# Designing a minibinder for a HIT domain protein

Let's begin with a proline. It sits in a loop of our target, a HIT domain-containing protein from the Terrabacteria group, offering a rigid ring to lean on and a backbone oxygen to bond with.

The target sequence is: MSPTIPERIEAARAGANPTVVCRMPSGWVVLCDMQFLSGYCILLSDPPVPSLNDLSRSLRAEYLCDMAIVGDALMEVTGAYRINYAIAGNTDPYLHAHIVPRYLSEPEALRKGLPWSHPKEEMDTILFDAERDRPLMEKLREAIQKRL

Our starting helical minibinder is: MAEEVRAALEDPDSADKQPVVVVARIYLLLKHPGGELTPEDRREVAALKAVTAEADPEVARLRVKRLIRDYAEEHGLSREEVKQRVLEALERSS

Predicted complex (target, then binder):
């Protein structure tokens, strides 16, 4: 069973979440459990709140700006031509943003769709791997940190 | 208070800062240098204090850096000029 957002945050605070890239003012940047699009990040709001709309105006601006900074860093360190951003929370109802790099190497039929239009088999099997993903995570951490 | 704000501006990476008070004070000095707070500003400061109080001191340092950077970009200033404005406003409010 996958950890909940609060459980992931507690692990990040304890230094025990292997997917953590770095801390930003608004929360934790992590790699998503799924890596069918390499570099797929999530920004976990810390402290956890139910939604973007539960943040005060200033903290909401901070969170949205942090999302964009992660996107800028991803553009720098990957070959992505575009970043997709999505905030939902229907399944795990705590604020988290999907920050998803898109690549020209994706099949043409899929490039115009949402990231989750990729085959379910890819999403279920191309997962985070701490050894494989470490070099990307190190580059991404450095790219984010210089923008802080 | 003034010494803590000055220390945070000169070395935002230092671990010895008073994070909640420093972040809130810098926010106020940048937003309202010497002026009266609106009810909205009071709510925003309270929210900022609450989340900073629960966070590792490193997060407060990151917030200070972000506040300085954002103000500098918005006003076409260097970060050093913004730090100087905060220090000047702090001295006027002392």

Nothing here is measured in a laboratory: structures and binding outcomes alike are model predictions.

Our proline is the target's Pro25, which faces binder helix 4. Helix 3 faces the target's Ser56 to Leu59. We compare each step with the current lead, the best design so far.

## Charges on helices 3 and 4

We first change binder glutamate 40 to tryptophan and lysine 65 to isoleucine, a pair predicted to be severely damaging. Glu40 forms a salt bridge with target Arg57, and Lys65 grazes target Leu148. With both charges removed, the model cannot place the binder reliably. We can't apportion the blame.

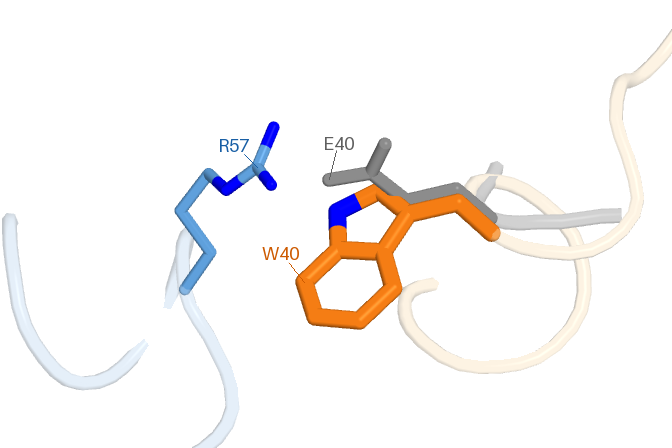
Glutamate 40 to tryptophan beside target Arg57, with the old side chain gray, the new one orange and the target's residues blue. In every panel, a dashed line is a polar contact in that particular model; the text counts only contacts that most of the models share.

On helix 4, arginine 63 to histidine is predicted to be plainly damaging. Arg63 rests against Pro25, hydrogen-bonds to its backbone and forms a salt bridge with target Glu62. Histidine, shorter and mostly neutral, probably cannot do all that, and the pose becomes uncertain.

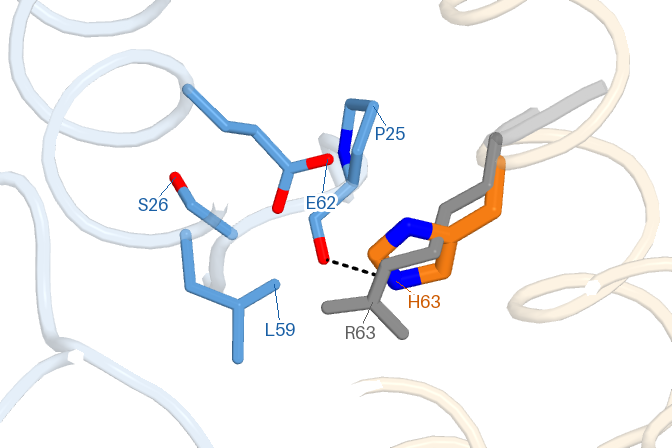
Arginine 63 to histidine, with target Pro25, Ser26, Leu59 and Glu62.

One turn along, arginine 66 to aspartate is predicted to be very damaging. The arginine lies against Pro25 and pairs with the target's Asp66. No dependable pose remains, plausibly because acid now faces acid.

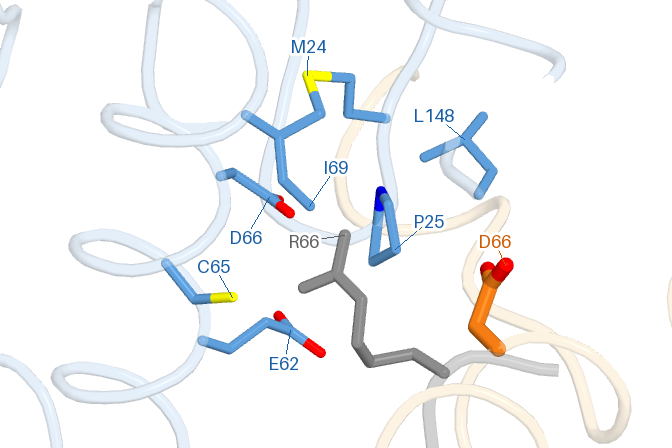
Arginine 66 to aspartate, laid onto the earlier pose, with target Pro25, Glu62 and Asp66.

## Helix 1, behind the interface

Alanine 2 to glutamate is predicted to be advantageous, and becomes the current lead. Neither side chain keeps contact with the target. Elsewhere, binder Glu54 gains a salt bridge to target Arg13 and settles against Pro47, though the link to this substitution is unclear.

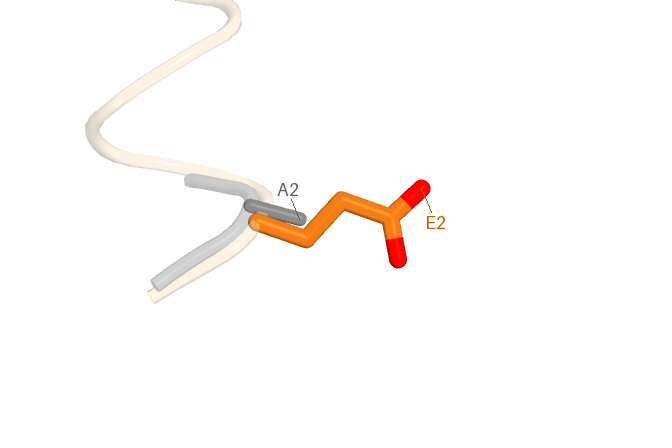
Alanine 2 to glutamate, with no target residue close enough to draw.

## Facing Ser56 to Glu62

For glutamate 44 to tyrosine, on helix 3, the prediction is severely damaging. Glu44 hydrogen-bonds to target Ser56 and Ser58, and to the backbone of Arg57 and Ser58. A carboxylate suits such a cluster of donors at the start of a helix. A bulky phenol presumably doesn't, and the model finds no convincing arrangement.

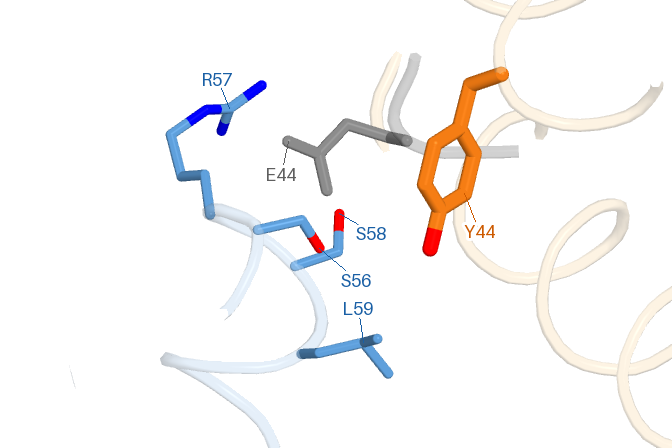
Glutamate 44 to tyrosine, laid onto the earlier pose, with target Ser56, Arg57, Ser58 and Leu59.

Arginine 63 to glycine is predicted to be heavily damaging. Although the arginine sits near the like charge of target Arg23, removing it sacrifices the side chain that joins Pro25 and Glu62. Glycine may also loosen the helix, and the pose is again unresolved.

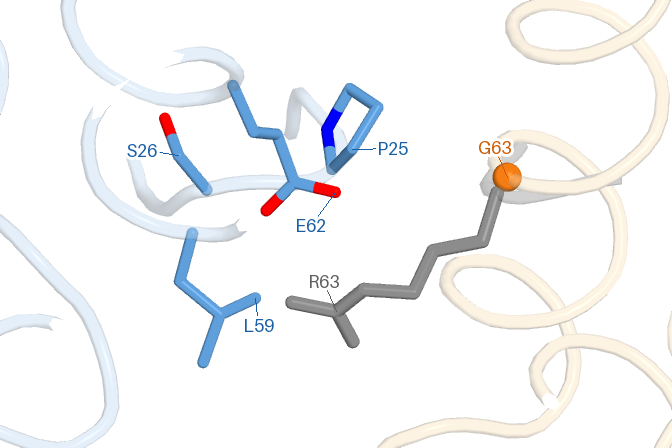
Arginine 63 to glycine, laid onto the earlier pose, with target Pro25, Ser26, Leu59 and Glu62.

Back on helix 3, leucine 48 to glutamate is predicted to be very damaging. Leu48 only brushes target Leu59, yet the variant has no trustworthy pose. A charge may be unwelcome here, but so light a contact explains little.

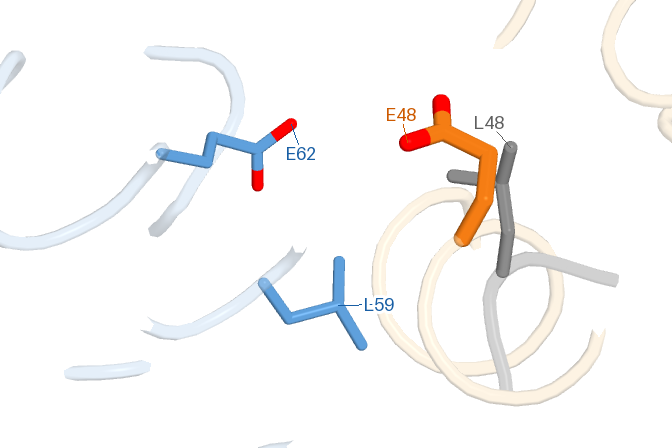
Leucine 48 to glutamate, laid onto the earlier pose, with target Leu59 and Glu62.

## Around the contact surface

Together, valine 45 to alanine and aspartate 70 to serine are predicted to be advantageous, and we keep both. Neither position, on helices 3 and 4 respectively, holds the target before or after. Binder Arg66 regains contact with Pro25, while Glu54's new contacts vanish and Arg69 stops resting against target Leu148. Neither substitution can be credited alone.

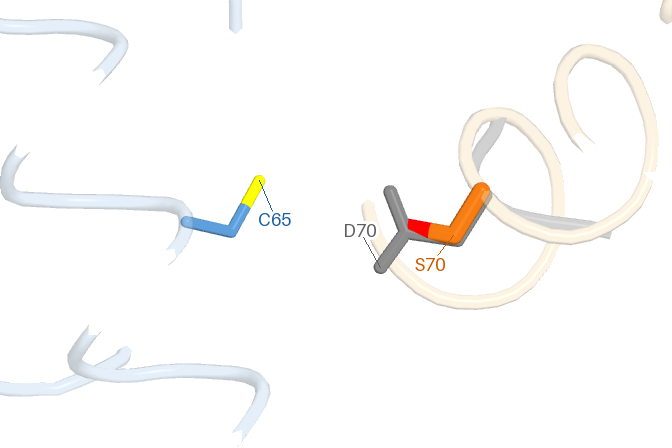
Aspartate 70 to serine, with target Cys65.

Valine 20 to alanine, on helix 2, is predicted to be advantageous and joins the current lead. Neither residue engages the target, and binder Arg66 slips off Pro25. The contacts don't explain the gain; alanine's preference for helices might.

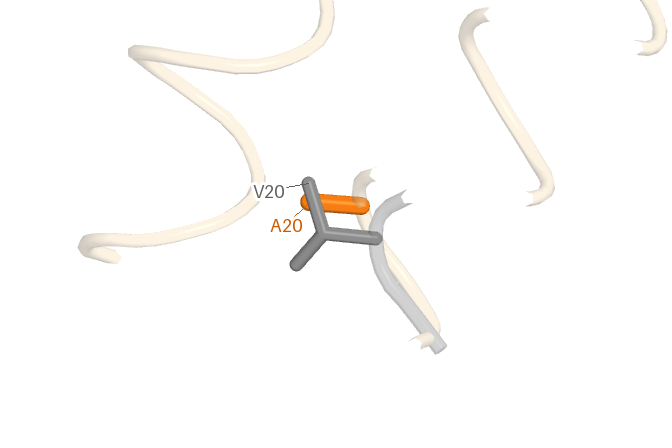
Valine 20 to alanine, with no target residue within drawing range.

## Pro25 and the target's C-terminus

Arginine 69 to glutamine is predicted to be tolerated, with little change, so we retain arginine. Its hydrogen bonds to the backbone of target Arg147 and Leu148 disappear, and glutamine makes no lasting contact. Binder Lys65, however, now bonds to the Leu148 backbone, perhaps compensating.

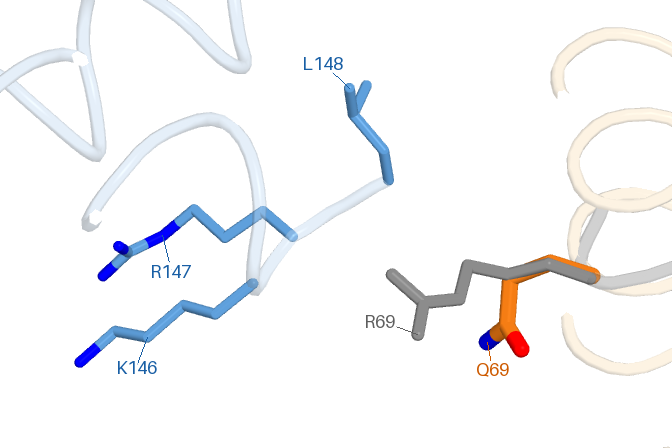
Arginine 69 to glutamine, with target Lys146, Arg147 and Leu148.

Leucine 62 to isoleucine, also on helix 4, is predicted to be severely damaging. Leucine nestles against target Met24, Pro25 and Leu148; isoleucine loses Met24. Neighbors shift too: binder Val59 and Arg66 meet Pro25, and Arg66 pairs with target Glu62, while Arg63 loses its packing against Glu62 and Arg69 its bond to Arg147. Branching nearer the backbone seems to fit this nonpolar patch poorly.

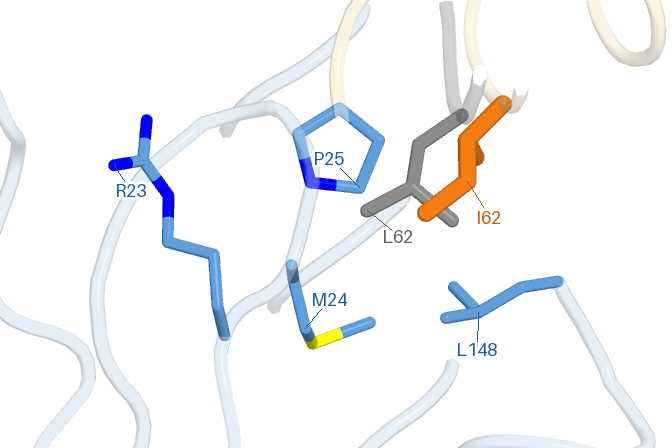
Leucine 62 to isoleucine, with target Arg23, Met24, Pro25 and Leu148.

## A binder loop and helix 5

We combine alanine 15 to leucine with leucine 87 to isoleucine, and the pair is predicted to be advantageous. Both enter the current lead. Neither the loop position nor the one on helix 5 steadily touches the target, although binder Arg66 returns to Pro25. Any effect is probably indirect, and we can't separate their contributions.

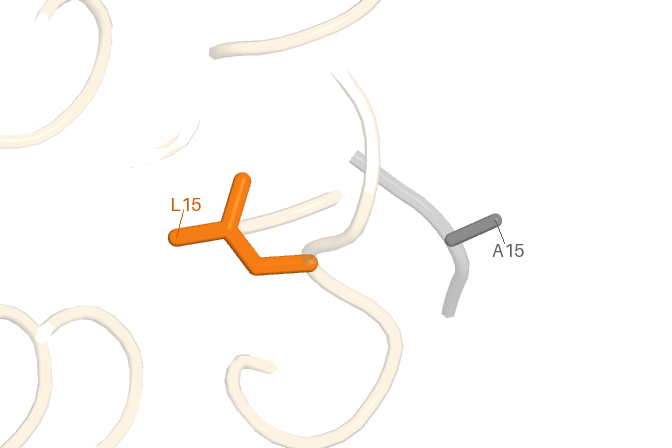
Alanine 15 to leucine, with the old binder laid onto the new pose and no target residue near enough to draw.

## The faces of helices 3 and 4

Leucine 48 to valine is predicted to be strongly damaging. Leucine's glancing contact with target Leu59 gives way to an undetermined pose. Since glutamate also fares badly, charge can't be the whole explanation. Leucine's size and shape may matter, possibly for the binder's own packing.

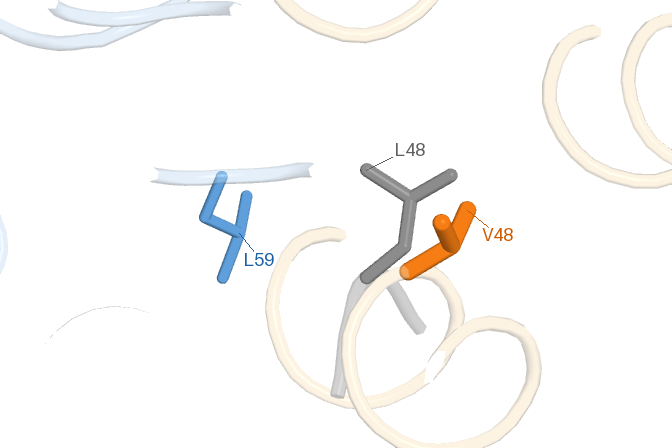
Leucine 48 to valine, laid onto the earlier pose, with target Leu59.

The prediction for valine 59 to leucine with arginine 69 to aspartate is severely damaging. Binder position 59 trades target Arg23 for Pro25. Asp69 loses the Leu148 backbone bond, which Lys65 picks up. Binder Leu62 also leaves Arg23 and Met24, and Glu44 sits less snugly against Ser58. Either added bulk or reversed charge could be responsible.

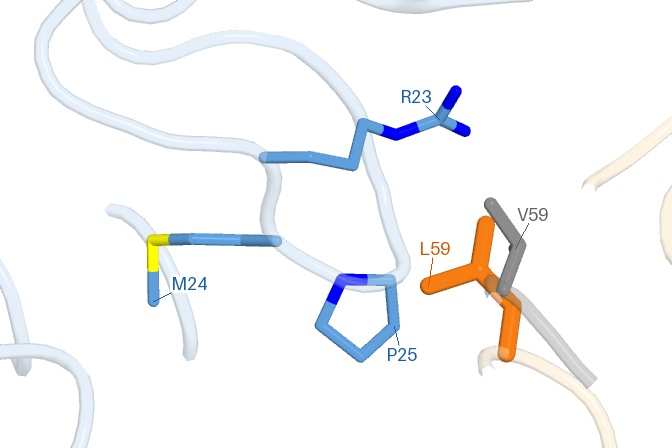
Valine 59 to leucine, with target Arg23, Met24 and Pro25.

Glutamate 44 to asparagine is predicted to be very damaging. Asparagine still touches target Ser58, but glutamate's hydrogen bonds are gone. Binder Tyr27 loses its bond to Ser58, and Leu62 parts from Leu148. Considering tyrosine too, we infer that this position needs glutamate's reach and charge, beyond mere polarity.

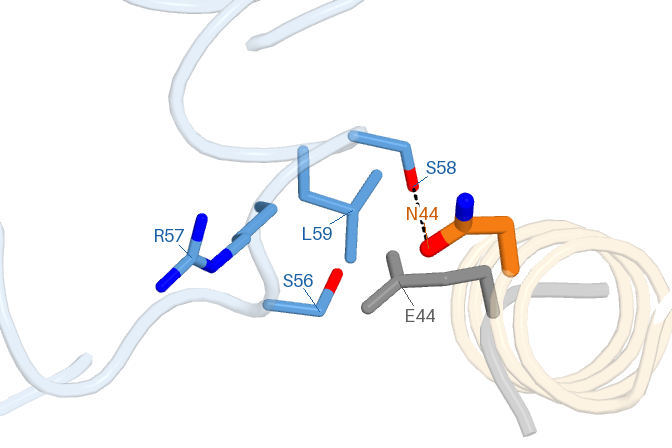
Glutamate 44 to asparagine, with target Ser56, Arg57, Ser58 and Leu59.

## What this surface asks for

Our best design overall is: MEEEVRAALEDPDSLDKQPAVVVARIYLLLKHPGGELTPEDRREAAALKAVTAEADPEVARLRVKRLIRSYAEEHGLSREEVKQRVIEALERSS

It carries Glu2, Leu15, Ala20, Ala45, Ser70 and Ile87, none in steady contact with the target. Its modelled interface is confident, and it is predicted to be far better than the start.

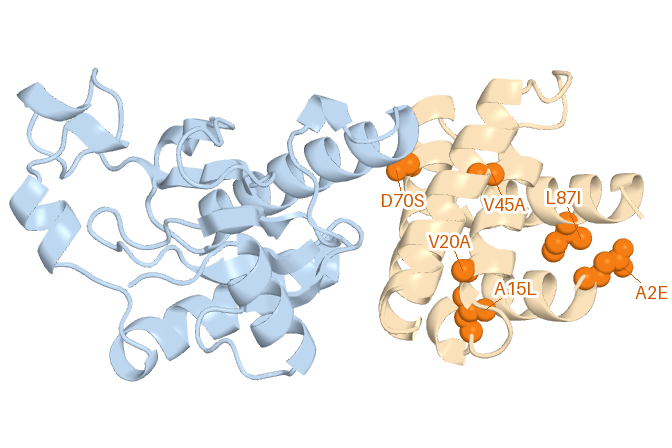
The final complex, with the target pale blue, the binder pale orange and side chains that differ from the start as orange spheres.

The predictions favor glutamate at binder position 44, bonding to target Ser56 through Ser58, with Tyr27 alongside. They favor leucine at 62 against Met24 and Pro25, and leucine at 48 near target Leu59. Long, positive arginines at 63 and 66 suit Pro25 and the target's acidic Glu62 and Asp66. Binder Val51 and Val59 add nonpolar contact, while position 69 accepts glutamine.

The predictions discourage shortening Arg63, placing an acid at 66, replacing Glu44 with a neutral side chain, or exchanging either leucine even for a close relative. They favor preserving these anchors and varying the positions behind them.